The site on this target, a bacterial DUF4258 domain-containing protein, poses a problem of mixed chemistry. A binder must cover nonpolar side chains on several strands and a terminal loop, while accommodating the exposed backbone groups and charged residues among and around them.

Target sequence: MEIKYTPHAVERMMQRNISPKEVELLLSKPDGTIQQSMDKFIYFKKIKGRVDNALAAVTVKVESNCFEVITVMVNFEVPQ

Starting minibinder, 77 residues: GRAISFEELLNFPKGKSKEAREAIDFAEELVRNGDTSRESLRELKRKLEEVKKNDPKLGDLLEDILMHYVFPAYFYQ

Structure prediction before any mutation:
Amino acid sequence: MEIKYTPHAVERMMQRNISPKEVELLLSKPDGTIQQSMDKFIYFKKIKGRVDNALAAVTVKVESNCFEVITVMVNFEVPQ
Amino acid sequence: GRAISFEELLNFPKGKSKEAREAIDFAEELVRNGDTSRESLRELKRKLEEVKKNDPKLGDLLEDILMHYVFPAYFYQ
């Protein structure tokens, strides 16, 4: 898996205490996915040990195993 | 994993407050009209600030979702 980060995504990871390891876990084994457009997806996962609900990332999928992370979010909520 | 439509994702926070509903409805209208003007960007940001006043966590979340949704280049600037 190859993951690239925009400068904005790095800033959000620092602000929201999200590690590259957590992003790797999120993208490799998401609890769910949301397709925003043809190449843009939101991945989300409740990560054990975090106190801030689900983690989510907005990505552009470059290839089957290559992602560019545009931003990351905490406290992500989805309908049941 | 579970697959959820983007429409379902946006409908959920609409029920959390009037401000969230207004921001989401406005963003959806901008997308329908293809409106990426600077004026519309400023107005969406203003609506998101109203969300943040009452629910800072929800407002931050919606900003990341909606700004990219309406203005594809937003996070690349």
């Amino acid at each position: 898996m190859e993951i690239k980060y925009t400068p904005h995504a790095v800033e959000r990871m620092m602000q929201r205490n999200i590690s590259p390891k957590e992003v790797e876990l999120l993208l490799s084994k998401p609890d769910g996915t949301i397709q925003q457009s043809m190449d843009k997806f939101i991945y989300f996962k409740k990560i054990k040990g975090r106190v801030d609900n689900a983690l989510a990332a907005v990505t552009v999928k470059v290839e089957s195993n290559c992602f560019e992370v545009i931003t990351v979010m905490v406290n992500f909520e989805v309908p049941q | 994993g579970r697959a959820i439509s983007f429409e379902e994702l946006l409908n959920f926070p609409k029920g959390k407050s009037k401000e969230a509903r207004e921001a989401i409805d406005f963003a959806e209208e901008l997308v329908r009209n293809g409106d990426t003007s600077r004026e519309s960007l400023r107005e969406l940001k203003r609506k998101l600030e109203e969300v943040k006043k009452n629910d800072p966590k929800l407002g931050d979340l919606l900003e990341d979702i909606l700004m990219h949704y309406v203005f594809p280049a937003y996070f690349y600037q």

All structures and outcomes here are computed predictions, and none has been checked by experiment. In the starting model, the binder's N-terminal loop pairs with the target strand at Asp31 and Thr33. Binder helix 1 lies against target Ile34 and the C-terminal loop, while helices 4 and 5 cover the surface around target Ile70 and Met73. Each design is made from, and compared with, the best sequence up to that point, called the working design.

Lys16Met/Pro72Glu in the binder gives a design predicted to bind far more poorly than the starting one. Binder Lys16 originally forms a salt bridge with target Glu77, and Pro72 only grazes target Lys40. Methionine cannot keep that charge pair, which may contribute, but the variant has no reliable bound structure and the mutations cannot be judged separately. Neither is kept.

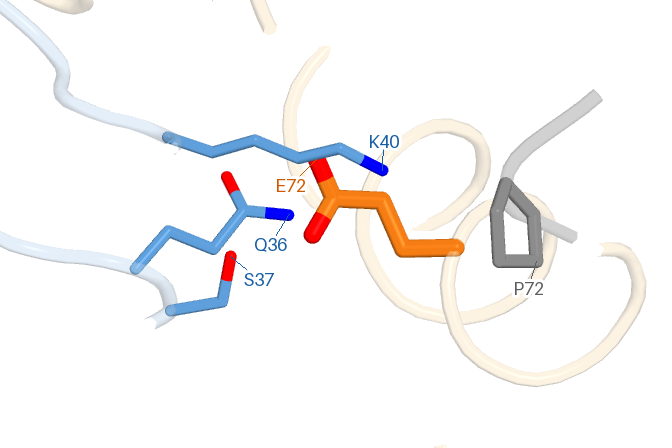
Pro72Glu, with the variant laid onto the earlier pose, showing the old side chain in gray, the new one in orange and target Gln36, Ser37 and Lys40 in blue. In every panel, a dashed line is a polar contact in that particular model; the text goes by what most predictions agree on, which may be fewer bonds.

Once Phe6His/Ile65Leu is in the sequence, affinity is expected to be much lower. In the working design, binder Phe6 rests on target Ile34, Gln36 and Ile42, and binder Ile65 on target Met73. A more polar ring or a differently branched side chain could disturb this packing, although the variant's placement is too uncertain to tell. Both mutations are dropped.

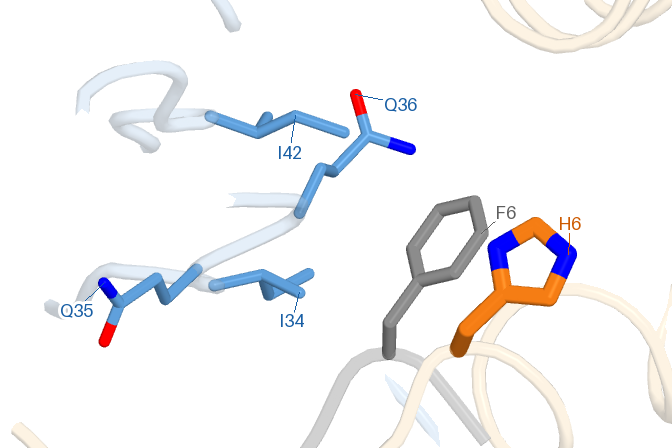
Phe6His beside target Ile34, Gln35, Gln36 and Ile42.

The predicted affinity of the Arg2Val/Glu8His variant, set against the working design, comes out behind. Binder Arg2 pairs its backbone with target Asp31 and Thr33, hydrogen bonds to the backbone of Pro79 and lies against Gln80, whereas binder Glu8 hardly reaches Pro79. Valine may be too short to span strand and loop, but no dependable pose confirms this. The starting sequence stays.

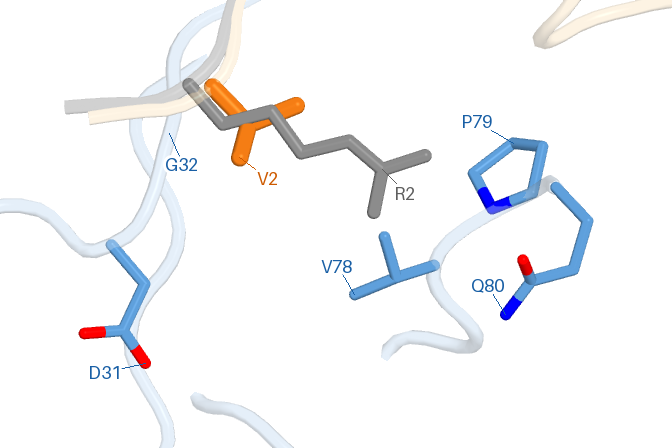
Arg2Val with target Asp31, Gly32, Val78, Pro79 and Gln80.

When introduced into this binder, Lys57Leu/Leu61Asn greatly improves predicted binding, and the variant becomes the working design. Binder position 57 only brushes target Asn75 with either residue. At position 61, leucine contacts target Met73 and Phe76; asparagine keeps Met73, gives up Phe76 and hydrogen bonds to the backbone of Val74. Binder Asp64 also loses contact with target Met73. Satisfying a backbone polar group plausibly outweighs the lost packing, though this pair alone cannot assign the credit.

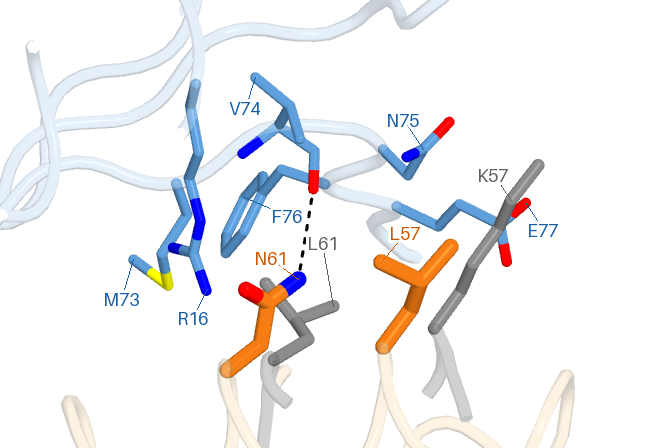
Leu61Asn and Lys57Leu near target Arg16 and the segment from Met73 to Glu77.

The binder bearing Ser5Tyr is predicted to engage the target less tightly than the working design does. Serine and tyrosine both make only marginal contact with target Ile34. Binder Asp64 regains target Met73, but binder Arg2 loses its packing on target Gln80 and a hydrogen bond to that residue's backbone. The larger side chain may unsettle the binder's loop while adding no useful contact, and it is not retained.

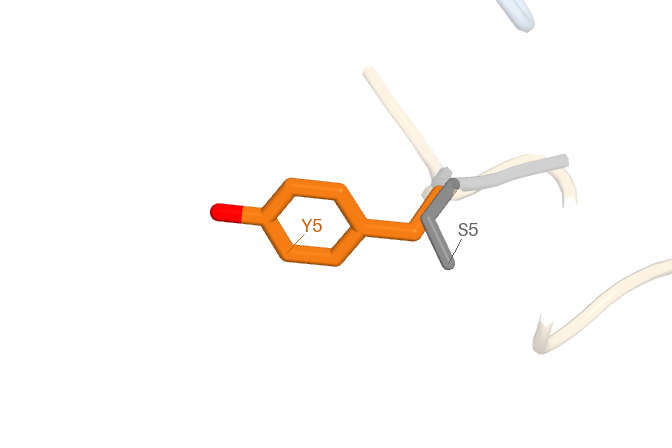
Ser5Tyr, with no target residue close enough to be drawn.

As for Asp60Leu/Pro72Leu, the binder ends up with far worse predicted binding. Binder Asp60 forms a salt bridge with target Arg16, whereas Leu60 finds no stable partner. Leu72 gains packing on target Lys40, but binder His68 loses it, and binder Asp64 and Phe75 lose interactions with target His8. Removing an acid near a basic patch, or altering helix 5 by replacing its proline, could each be responsible. The pair is discarded.

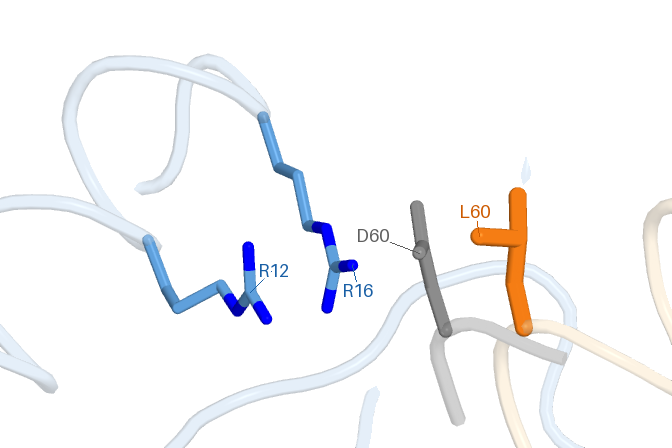
Asp60Leu opposite target Arg12 and Arg16.

Leu9Val/Phe12Arg in the binder yields a much poorer predicted binder than the working design. The shorter Val9 keeps target Ile34 but no longer reaches Phe76. Binder Phe12 lies across target Glu77, Val78 and Pro79, of which arginine retains only Pro79, and binder Ile4 also loses Val78. Together the mutations appear to thin the nonpolar cover on the target's C-terminal loop, and neither is carried forward.

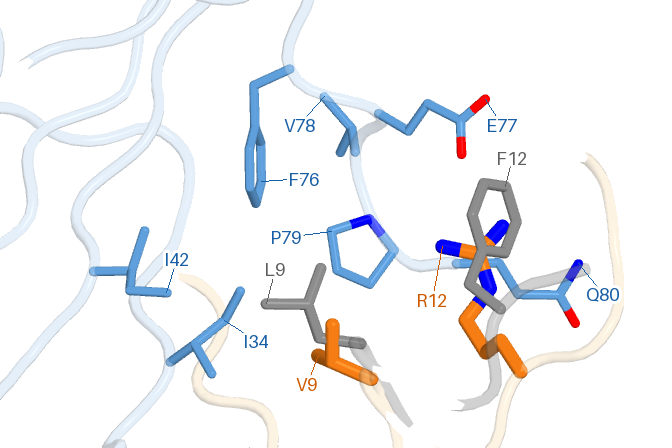
Phe12Arg and Leu9Val with target Ile34, Ile42 and the segment from Phe76 to Gln80.

Once Phe6Asn/Tyr76Thr is in the sequence, predicted affinity is about unchanged. Binder position 6 trades packing on target Ile34 and Gln36 for a hydrogen bond to the backbone of Gln35. Thr76 loses the tyrosine's contacts with target Thr6, Glu68 and Ile70, including the hydrogen bond to Glu68. Either both rings are dispensable or a gain offsets a loss. The working design stands.

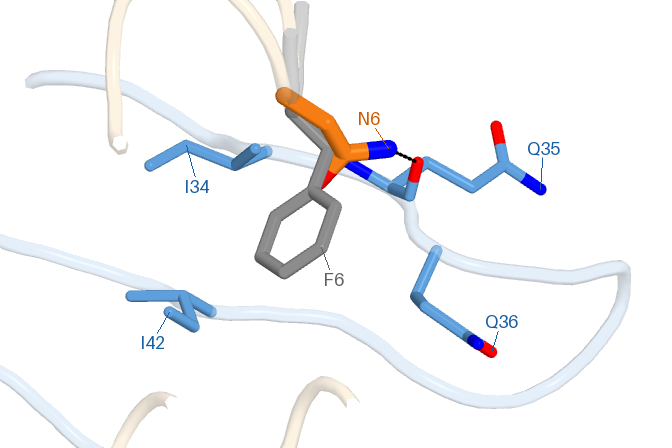
Phe6Asn beside target Ile34, Gln35, Gln36 and Ile42.

The computed affinity of the Ile4Phe/Phe6Arg variant comes out far behind that of the working design. Binder Phe4 keeps the backbone pairing with target Thr33 and the contact with Phe44, but shifts from Val78 to Pro79. Arg6 only skims target Ile34 and Gln36. Binder Pro72 gains target Lys40, while binder Arg2 loses its hold on target Pro79 and Gln80. Crowding at position 4 and poor packing at position 6 are both plausible causes, and the pair is dropped.

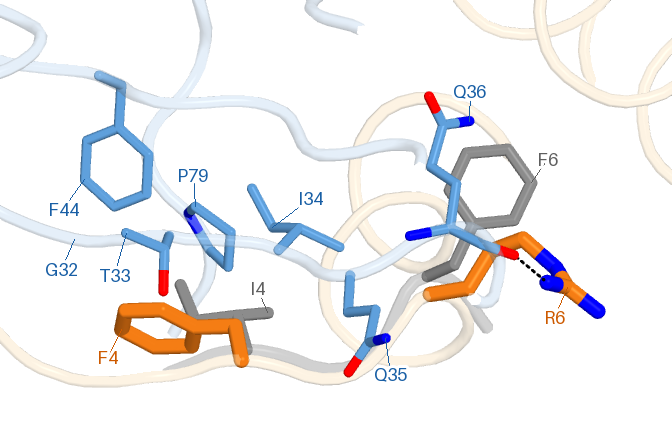
Ile4Phe and Phe6Arg with target Gly32 through Gln36, Phe44 and Pro79.

When introduced into this binder, Ala3Val/His68Phe improves modelled binding, and both mutations join the working design. Binder position 3 stays at the fringe of target Thr33. Phe68 keeps the histidine's contacts with target Lys40, Val58 and Ile70 and adds Val60, although binder Arg2 loses target Gln80 and binder Tyr76 loses target Thr6. Phenylalanine may fit this largely nonpolar patch better than histidine, but a contribution from Val3 cannot be excluded.

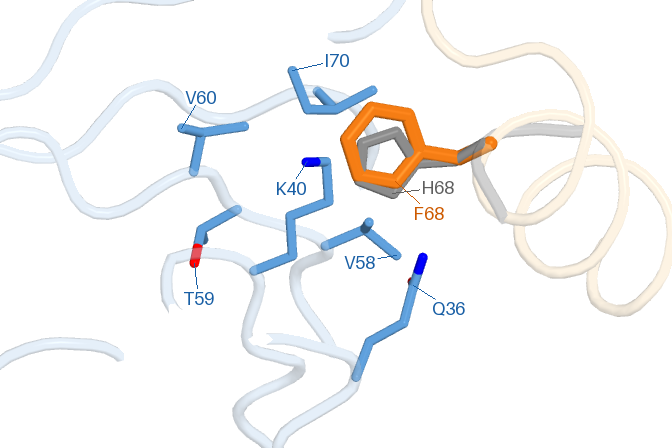
His68Phe among target Gln36, Lys40, Val58, Val60 and Ile70.

The binder bearing Arg2Tyr/Ile4Leu is expected to engage the target about as tightly as the working design does. Hydrogen bonds to the backbones of target Asp31, Thr33 and Pro79 all persist. Binder Tyr2 takes over target Phe44 from position 4, where leucine keeps target Ile34 and Val78 and adds Pro79. Binder Phe68 loses target Val60. The loop seems to tolerate redistributed packing when its hydrogen bonds survive. Neither mutation is adopted.

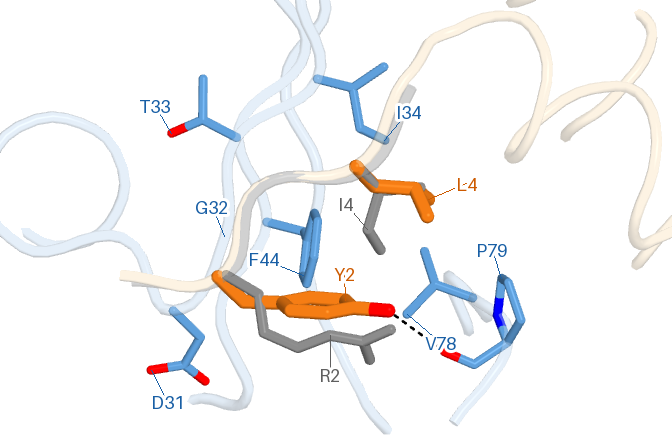
Ile4Leu and Arg2Tyr with target Asp31 through Ile34, Phe44, Val78 and Pro79.

As for Phe12Ile/Asp64Tyr, the binder is predicted to end up binding worse. Ile12 touches the same target loop residues as phenylalanine. Tyr64 adds target Ile70 but forfeits the aspartate's salt bridge with Arg12 and hydrogen bond to Thr71. Binder Asp60 picks up Arg12, yet binder Tyr69, Phe75 and Tyr76 lose target Gln36, His8 and Ile70, respectively. The bulky ring may displace its neighbors, though its effect is not isolated. The pair is set aside.

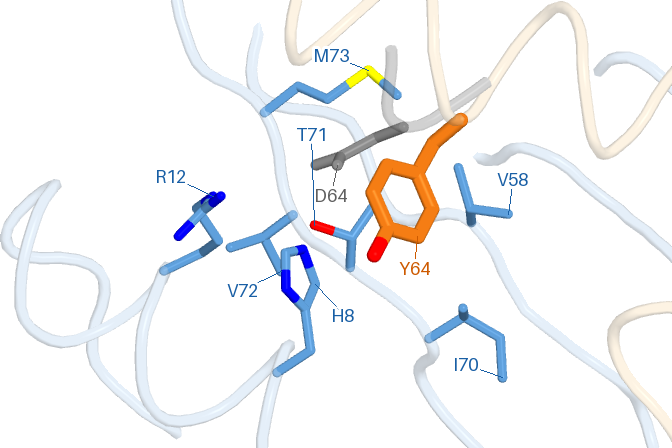
Asp64Tyr with target His8, Arg12, Val58 and Ile70 through Met73.

Leu57Lys in the binder gives a better predicted binder, which becomes the working design. The restored lysine lies against target Asn75, as leucine does, but nearby contacts shift. Binder Asn61 gains a hydrogen bond to the Asn75 backbone, and binder Asp64 takes over the target Arg16 salt bridge from Asp60, gaining Met73 and losing its hydrogen bond to His8. Binder Phe68 loses target Val60. A polar side chain may better suit this peripheral position, and the reversion points to Leu61Asn as the source of the earlier large gain.

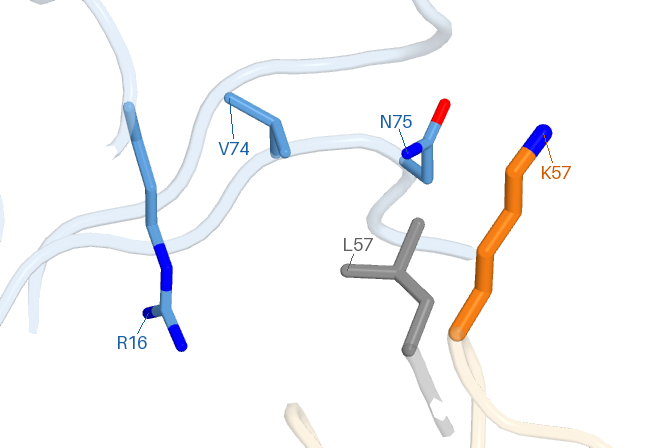
Leu57Lys near target Arg16, Val74 and Asn75.

Once Tyr76Phe is in the sequence, computed affinity is essentially unchanged. The binder's ring still meets target Thr6, Glu68 and Ile70, and only the hydrogen bond to Glu68 disappears. The hydroxyl therefore seems to add little, perhaps because water can serve the glutamate equally well. Tyrosine remains in place.

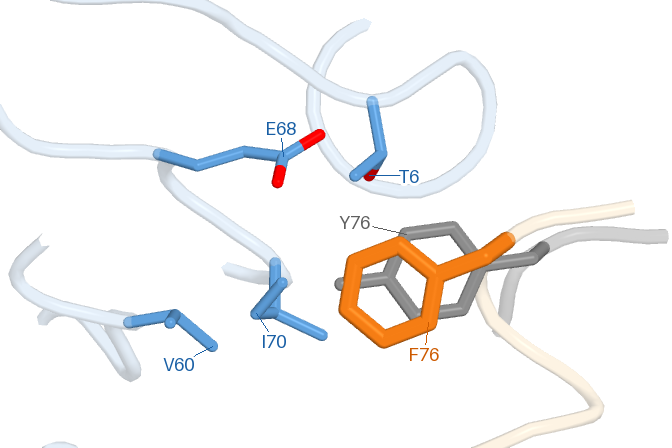
Tyr76Phe with target Thr6, Val60, Glu68 and Ile70.

The predicted affinity of the Asp64Val/Tyr69Ile variant falls behind that of the working design. Binder Val64 still contacts target Thr71 and Met73 but cannot form the salt bridge with Arg16 or the hydrogen bond to Thr71. Ile69 sits more closely on target Gln36, and binder Phe68 gains Gln36 while losing Ile70. The lost polar interactions are a likely cost, consistent with the Asp64Tyr design. Neither mutation is kept.

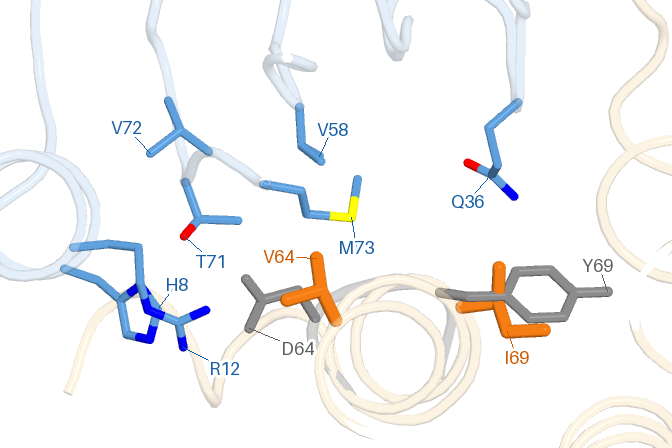
Asp64Val and Tyr69Ile with target His8, Arg12, Gln36, Val58 and Thr71 through Met73.

The binder bearing Val3Gln/Phe68Gln is modelled as engaging the target about as tightly as the working design does. Position 3 still scarcely meets target Thr33. Gln68 keeps target Val58 and exchanges packing on Lys40 and Ile70 for hydrogen bonds to Gln36 and Lys40, while binder Asn61 loses its bond to target Asn75. Polar contacts at the edge of this patch can apparently substitute for aromatic packing. The working design is retained.

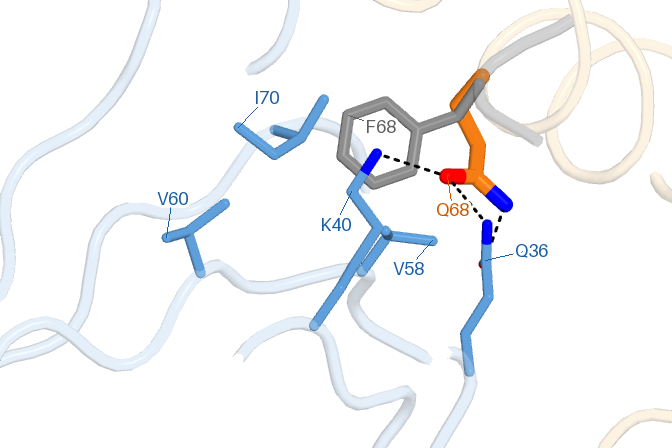
Phe68Gln among target Gln36, Lys40, Val58, Val60 and Ile70.

As for Lys57Arg, the binder is predicted to bind about as well as before. Both long, positively charged side chains lie against target Asn75, and the guanidinium group finds no additional partner. Lysine stays.

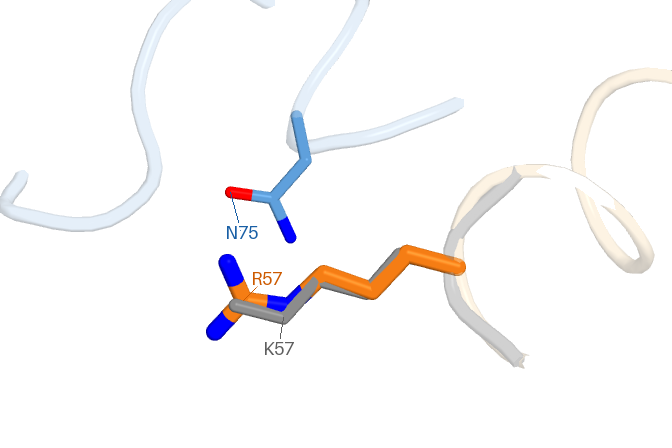
Lys57Arg beside target Asn75.

Ile4Trp/Asn61Leu in the binder produces a far poorer predicted binder than the working design. Trp4 keeps target Thr33 and Phe44 and adds Gly32 and backbone pairing with Gln35, but leaves Ile34 and Val78. Binder Arg2 loses its hydrogen bond to target Pro79. Leu61 contacts target Met73, Asn75 and Phe76, but its side chain cannot bond to the backbone of Val74 or Asn75. Earlier results at both positions suggest that either mutation could contribute, and the pair is dropped.

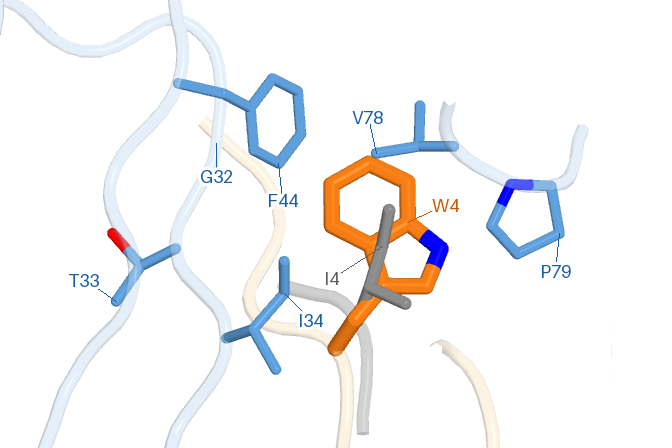
Ile4Trp with target Gly32, Thr33, Ile34, Phe44, Val78 and Pro79.

The best design overall carries Ala3Val/Leu61Asn/His68Phe relative to the start. It is predicted to bind far better than the starting sequence, with a confidently modelled interface.

Final sequence: GRVISFEELLNFPKGKSKEAREAIDFAEELVRNGDTSRESLRELKRKLEEVKKNDPKLGDNLEDILMFYVFPAYFYQ

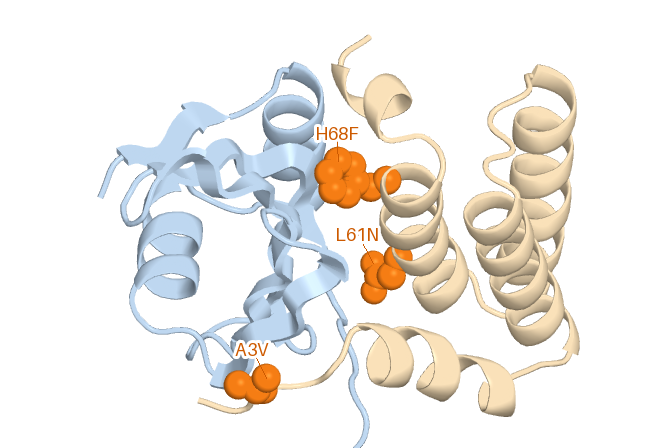
The whole final complex, with the target in pale blue, the binder in pale orange and the side chains that differ from the start as orange spheres.

The predictions favor a binder that hydrogen bonds to the target's exposed backbone and packs closely around it. Binder positions 2 and 4 pair with the strand at target Asp31 and Thr33, with arginine or tyrosine at 2 and isoleucine or leucine at 4. Binder Leu9 and Phe12 cover the target's C-terminal loop, beside the salt bridge from Lys16 to target Glu77. On helix 4, the best-supported preference is Asn61 facing the backbone of target Val74 and Asn75, accompanied by lysine or arginine at 57 and by Asp64 near target Arg16 and Thr71. Position 68 accepts either phenylalanine packing or glutamine hydrogen bonds, and position 76 does not need its hydroxyl.

The predictions disfavor tyrosine at binder position 5 and leucine at 57 or 61. With less certainty, because the mutations come in pairs, they also argue against aromatic bulk at 4, histidine or arginine at 6, reduced nonpolar cover at 9 and 12, replacement of Pro72, and removal of the acids at 60 and 64 that face the target's arginines.